# Side-chain swaps in a nanobody against an HMA domain-containing protein

The target was an HMA domain-containing protein from Eubacteriales.

Target sequence: MEKVTLTIDGMMCGMCESHICDAIRKNFEVKKVTASHKKKEAVVLTDLPLPKAQMKKVLGALGYTLVDMRSEPYAPKTGLKRLFGK

Starting nanobody binder, numbered sequentially along the chain: QVQLQESGGGLVQAGGSLRLSCAASGRTDSINVMGWFRQAPGKEREFVAAIFLAVGLTYDADSVKGRFAISRDNAKNTVYLQMNSLKPEDTAVYYCAATLRYIRLRSVDLADYWGQGTQVTVSS

Predicted structure:
Amino acid sequence: MEKVTLTIDGMMCGMCESHICDAIRKNFEVKKVTASHKKKEAVVLTDLPLPKAQMKKVLGALGYTLVDMRSEPYAPKTGLKRLFGK
Amino acid sequence: QVQLQESGGGLVQAGGSLRLSCAASGRTDSINVMGWFRQAPGKEREFVAAIFLAVGLTYDADSVKGRFAISRDNAKNTVYLQMNSLKPEDTAVYYCAATLRYIRLRSVDLADYWGQGTQVTVSS
């Protein structure tokens, strides 16, 4: 599983976060997506190689600019944290 | 609109080989995944193999692993299915399928476009 971090320009508020996450879920096979307009980032968990060109096209259609896309190996945290966290 | 045209089907003896082609036309720049399904008489259409056109990643059904290979020629908007070591159980109509989404095309419901099908008959 890969953790893909997207740096996105044009994300100005929480509604932009929802639009970006919805577009990514609709167009790509992903396990999880979150976005933060404050960090100008979206984080995607996936088992597929995500093509930068296709991601740029999807985000560009909504008026956002994909600035950077980087990936690293990811392992989910244990369920123990869920037992103690709220 | 996308149109898919299969070719290369026919009659072959068990142990033989065939190569299927599927040419895409129309708005082919919108296609992300192309693949093959097959339907034997009295059975449901089942996944065979598919390829992500942009990255060249392939995946195939366990029943054909090691015997069939999917490939692409993006300049011709065409994918190929090389079928080797054919068995009578491979007898089916083979359908080309395409999706506009960047997802694993493993089920009939995920395909946006279908070809008309090409018959493959493997005799013992």

All structures and binding effects here were computed, not measured, and may be mistaken.

## Trial 1: Asn32Leu, Phe52Ile and Arg101Tyr

With Asn32Leu, Phe52Ile and Arg101Tyr, predicted binding was weaker than for the starting design. In the binder, Asn32 had grazed target Gln54, Phe52 had packed against target Leu48, and Arg101 had hydrogen-bonded to the backbone of target Lys26. The variant could not be placed reliably, and no single swap could be blamed.

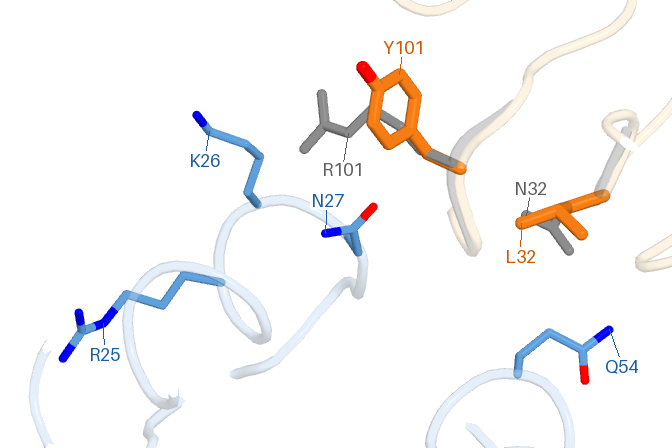
Arg101Tyr and Asn32Leu overlaid on the earlier pose near target Lys26, Asn27 and Gln54, with old side chains gray, new ones orange and target residues blue. These views use one predicted model apiece and draw its polar contacts as dashes; the text counts only contacts that most of the models share.

## Trial 2: Thr99Asn and Tyr102Trp

Thr99Asn with Tyr102Trp left predicted binding about the same. Binder position 99 made no lasting contact either way. Trp102 kept the tyrosine's backbone hydrogen bonds with target Asn27 and Glu29, its bond to the Pro49 backbone and its packing on Phe28 and Pro51. It gave up packing on Leu48, Pro49 and Leu50, while binder Ile103 reached target Phe28, perhaps compensating.

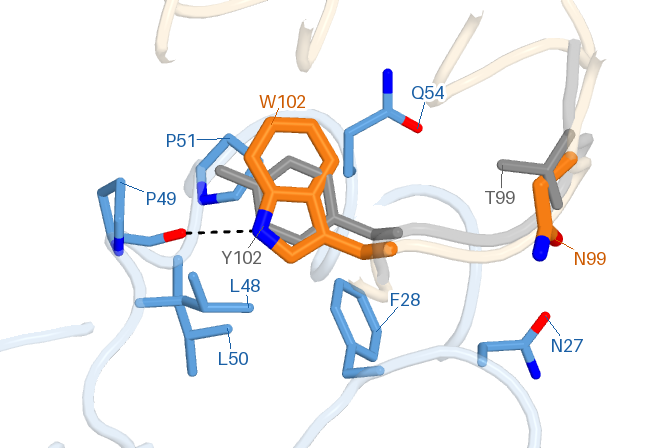
Tyr102Trp and Thr99Asn, with target Asn27, Phe28 and Leu48 through Pro51.

## Trial 3: Phe52Tyr

Phe52Tyr was predicted to impair binding. The binder's phenylalanine had rested on target Leu48, and the tyrosine variant had no dependable pose. Possibly the added hydroxyl found no partner in this setting.

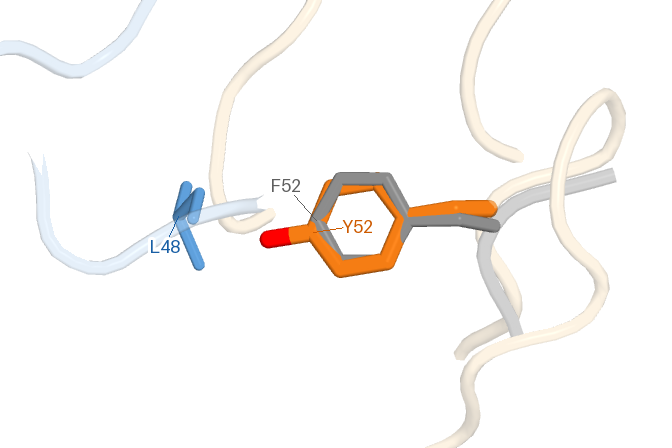
Phe52Tyr beside target Leu48.

## Trial 4: Asp29Leu

Asp29Leu made little difference to predicted binding. The binder's aspartate in CDR1 had only brushed target Lys57, and leucine made no steady contact, so the charge apparently contributed little from there.

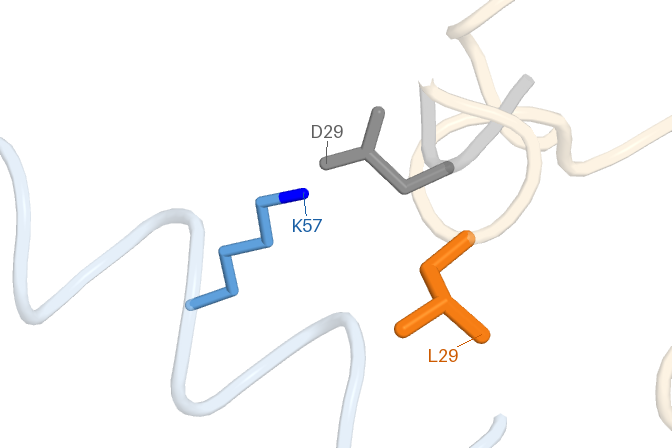
Asp29Leu beside target Lys57.

## Trial 5: Ala54Tyr, Leu100Glu and Tyr102Val

Ala54Tyr, Leu100Glu and Tyr102Val made predicted binding far stronger, and this became the running best. In CDR2, where alanine had made no steady contact, Tyr54 packed on target Pro49 and Pro51 and hydrogen-bonded to the Pro49 backbone. In CDR3, Val102 kept the backbone pairing with target Asn27 and Glu29 and packed on Phe28, Pro51 and Gln54, relinquishing Leu48 through Leu50.

Binder Glu100 just reached target Gln54, binder Asn32 hydrogen-bonded to that glutamine, and binder Arg101 packed on target Asn27. Aromatic rings sit well against prolines, and the smaller valine may have made room for Tyr54, but no swap's share was isolated.

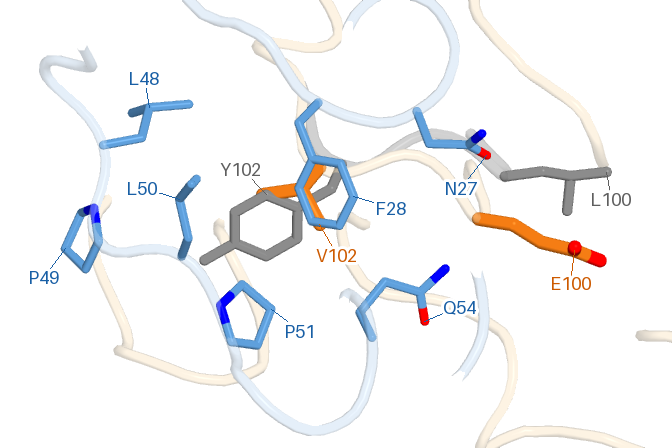
Tyr102Val and Leu100Glu, with target Asn27, Phe28, Pro51 and Gln54.

## Trial 6: Val108Ala

After Val108Ala, predicted binding was essentially unchanged. Neither side chain at this binder position engaged the target steadily.

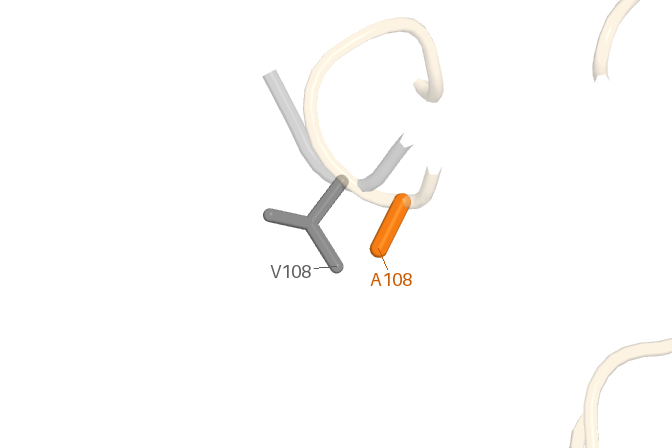
Val108Ala, with no target residue near enough to draw.

## Trial 7: Val55Thr

Val55Thr was predicted to impair binding severely. Threonine packed on target Pro49 as valine had, but neighboring binder Tyr54 lost both its packing and its hydrogen bond to that proline. Binder Leu57 gained packing on Pro49, and binder Asn32 on target Gln54. The cost may have come from a shift of CDR2 in this background.

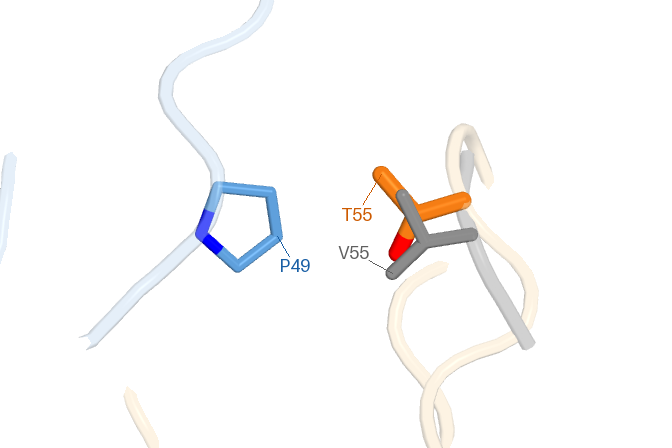
Val55Thr beside target Pro49.

## Trial 8: Asn32Gln, Tyr54Asn and Val55Gln

Predicted binding was far weaker with Asn32Gln, Tyr54Asn and Val55Gln, and no convincing pose emerged. The swaps lengthened the binder side chain that bonded to target Gln54 and put polar amides where tyrosine and valine had covered target Pro49. Amides probably suited that nonpolar surface poorly, though the effects could not be separated.

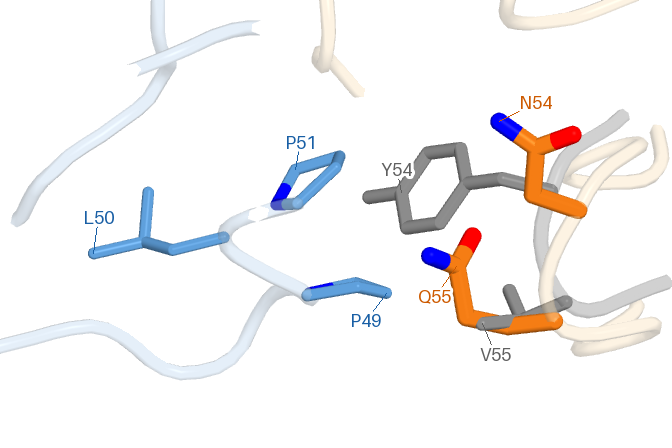
Tyr54Asn and Val55Gln, with target Pro49, Leu50 and Pro51.

## Trial 9: Tyr54Phe and Val102Phe

Together, Tyr54Phe and Val102Phe weakened predicted binding. Binder Phe102 kept the backbone pairing and spread over target Phe28 and Leu48 through Pro51, much like the original tyrosine. Binder Phe54, lacking the hydroxyl, left the prolines and only skimmed target Gln54. The missing hydroxyl or competition between the rings could have been responsible.

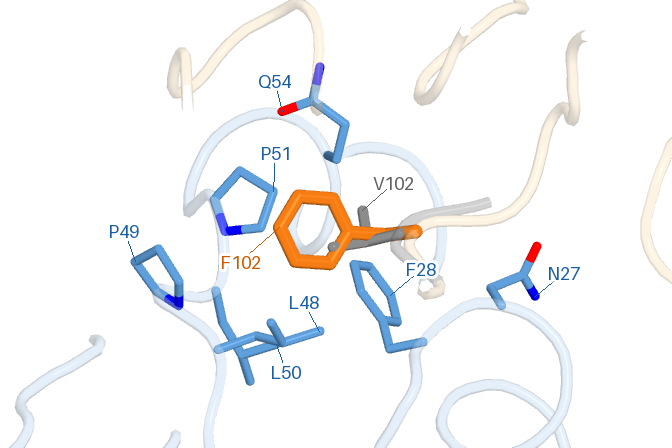
Val102Phe, with target Phe28 and Leu48 through Pro51.

## Trial 10: Phe52Tyr

Phe52Tyr, now in the binder carrying Tyr54 and Val102, made predicted binding much weaker. Phenylalanine had still packed on target Leu48, and the tyrosine variant gave no trustworthy pose from which to read a cause.

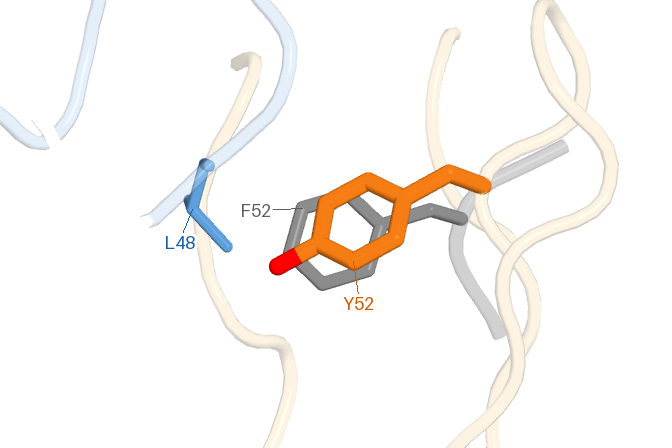
Phe52Tyr next to target Leu48.

## Trial 11: Val33Phe and Val55Thr

The pairing of Val33Phe and Val55Thr was predicted to improve binding and became the running best. Binder Phe33 reached target Leu48, which valine had not, and Thr55 stayed on target Pro49. Binder Tyr54 lost its hydrogen bond, but binder Phe52 gained packing on target Pro51, Ile103 packed on target Asn27, and Glu100 formed a backbone hydrogen bond to target Gln54.

Since Val55Thr alone had been so costly on the same parent, Phe33 evidently made the difference, perhaps by adding hydrophobic cover and reseating the loops.

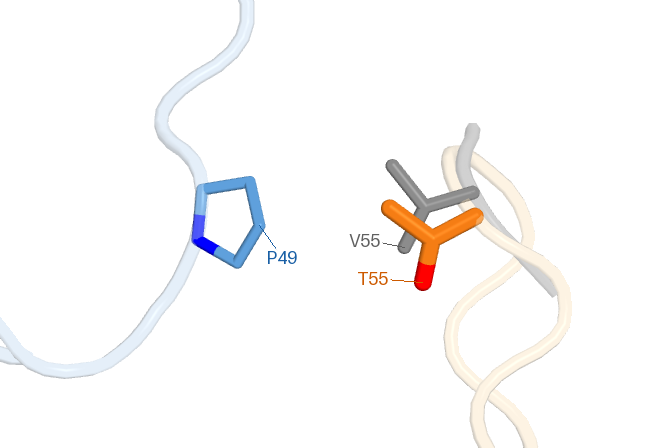
Val55Thr next to target Pro49.

## Trial 12: Tyr54Ser and Arg101His

Tyr54Ser with Arg101His left predicted binding far weaker, without a reliable pose. Binder Tyr54 had lain on target Pro51, and Arg101 on target Asn27. Both replacements were shorter and may have fallen short of those partners.

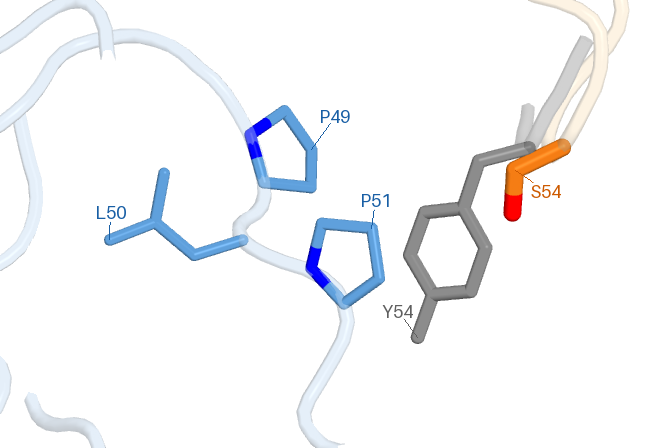
Tyr54Ser overlaid on the earlier pose, with target Pro49, Leu50 and Pro51.

## Trial 13: Ser30Asp

With Ser30Asp, predicted binding was stronger, and the swap joined the running best. The binder's serine had scarcely met target Lys57, whereas aspartate formed a salt bridge with it. Position 30 seemed better placed for this charge pairing than binder position 29.

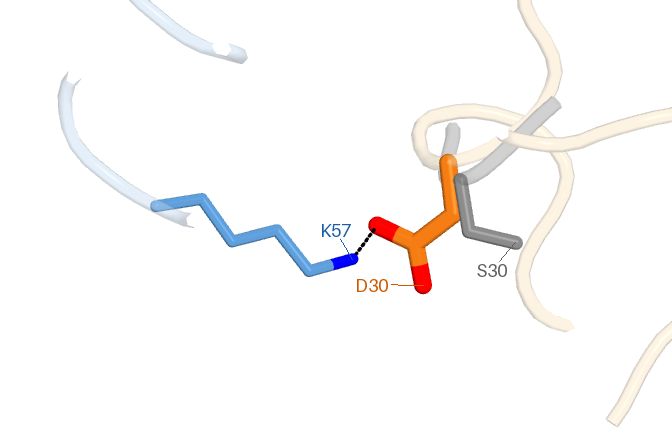
Ser30Asp beside target Lys57.

## Trial 14: Arg104Gln

Arg104Gln sharply weakened predicted binding. Binder Arg104 had made a salt bridge and a backbone hydrogen bond with target Glu29, while packing on Glu29 and Leu48. The glutamine variant had no credible pose, plausibly because it lacked arginine's charge and reach.

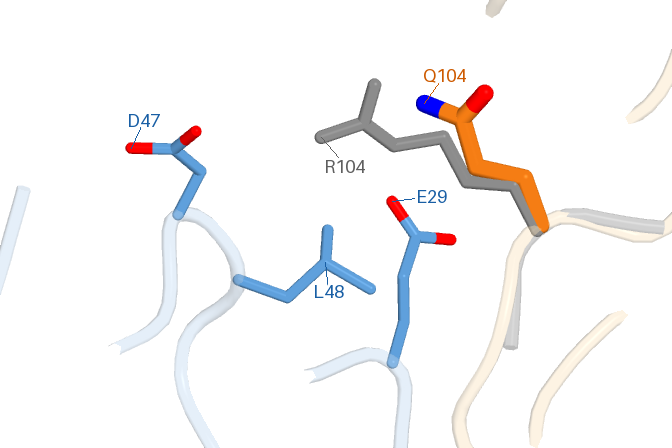
Arg104Gln overlaid on the earlier pose, with target Glu29, Asp47 and Leu48.

## Trial 15: Tyr54Leu

Tyr54Leu was predicted to impair binding greatly. Leucine held target Pro51 but lost Pro49. Binder Phe52 moved from target Leu48 and Pro51 onto Pro49, and binder Asn32 lost its hydrogen bond to target Gln54. Hydrophobicity alone seemed insufficient: the broad tyrosine may have held neighboring residues in register.

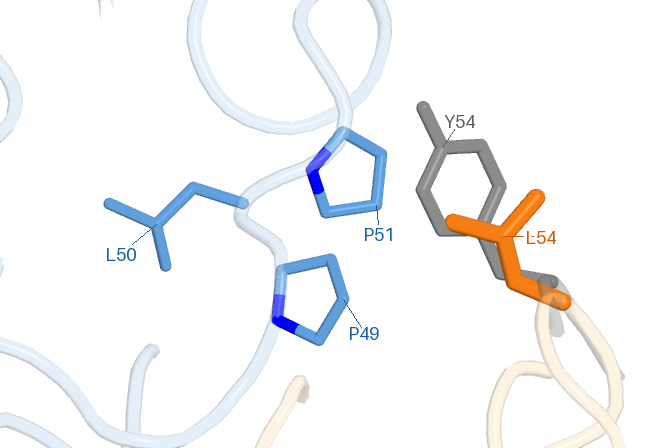
Tyr54Leu, with target Pro49, Leu50 and Pro51.

## Trial 16: Leu57Ile and Arg104Asn

Predicted binding was far weaker after Leu57Ile and Arg104Asn. Binder position 57 traded a glancing contact with target Leu48 for one with Pro49, and binder Phe33, whose contact came and went between models, packed on Leu48. Asn104 kept the backbone hydrogen bond to target Glu29 but lost the salt bridge and packing. Given the glutamine result, losing arginine was the likelier cause.

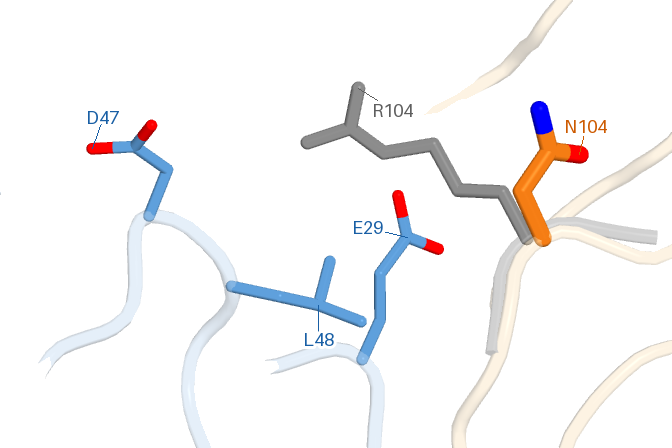
Arg104Asn, with target Glu29, Asp47 and Leu48.

## Trial 17: Phe52Tyr

Phe52Tyr, made on the running best with Asp30, Phe33 and Thr55, was predicted to improve binding and was kept. Binder Tyr52 stayed on target Leu48, exchanged Pro51 for Pro49 and hydrogen-bonded to the Pro49 backbone, while binder Phe33 packed on Leu48.

This swap had impaired predicted binding in both earlier backgrounds. The intervening changes may have positioned its hydroxyl to use the backbone partner that binder Tyr54 had released.

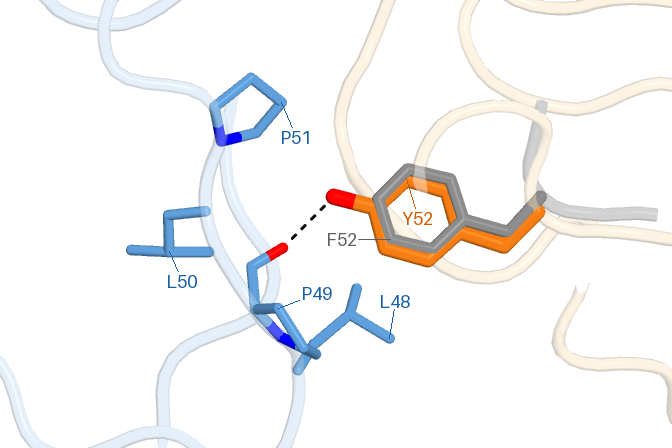
Phe52Tyr, with target Leu48 through Pro51.

## The final design

The best design overall carried Ser30Asp, Val33Phe, Phe52Tyr, Ala54Tyr, Val55Thr, Leu100Glu and Tyr102Val. Its interface was modelled with confidence, and its predicted binding was far stronger than at the start.

Final sequence: QVQLQESGGGLVQAGGSLRLSCAASGRTDDINFMGWFRQAPGKEREFVAAIYLYTGLTYDADSVKGRFAISRDNAKNTVYLQMNSLKPEDTAVYYCAATERVIRLRSVDLADYWGQGTQVTVSS

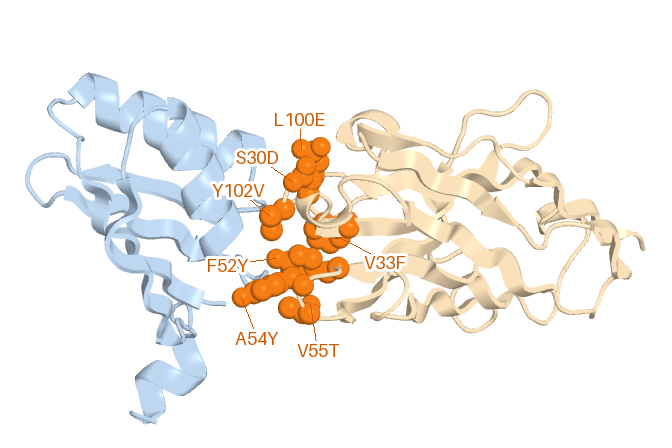
The final complex, with the target pale blue, the binder pale orange and side chains that differ from the start as orange spheres.

## What this target wants from a binder

The predictions favored a CDR3 whose backbone paired with target Asn27 and Glu29 through binder position 102. Valine served there alongside Tyr54, with binder Arg101 and Ile103 packing nearby. Binder position 104 needed the long, positive arginine opposite target Glu29.

Over target Leu48, Pro49 and Pro51, the models favored aromatic binder residues: Phe33, Tyr54 and, once its surroundings had changed, Tyr52. Along the target's helix, they favored binder Asp30 opposite Lys57, with binder Asn32 and Glu100 hydrogen-bonding to Gln54, although the latter pair were never tested singly.

The predictions argued against neutral amides at binder position 104, against replacing Tyr54 with leucine or small polar residues, and against Thr55 without Phe33. Swaps at binder positions 29 and 108 offered nothing, and those at 52 and 55 had to be judged together with their neighbors.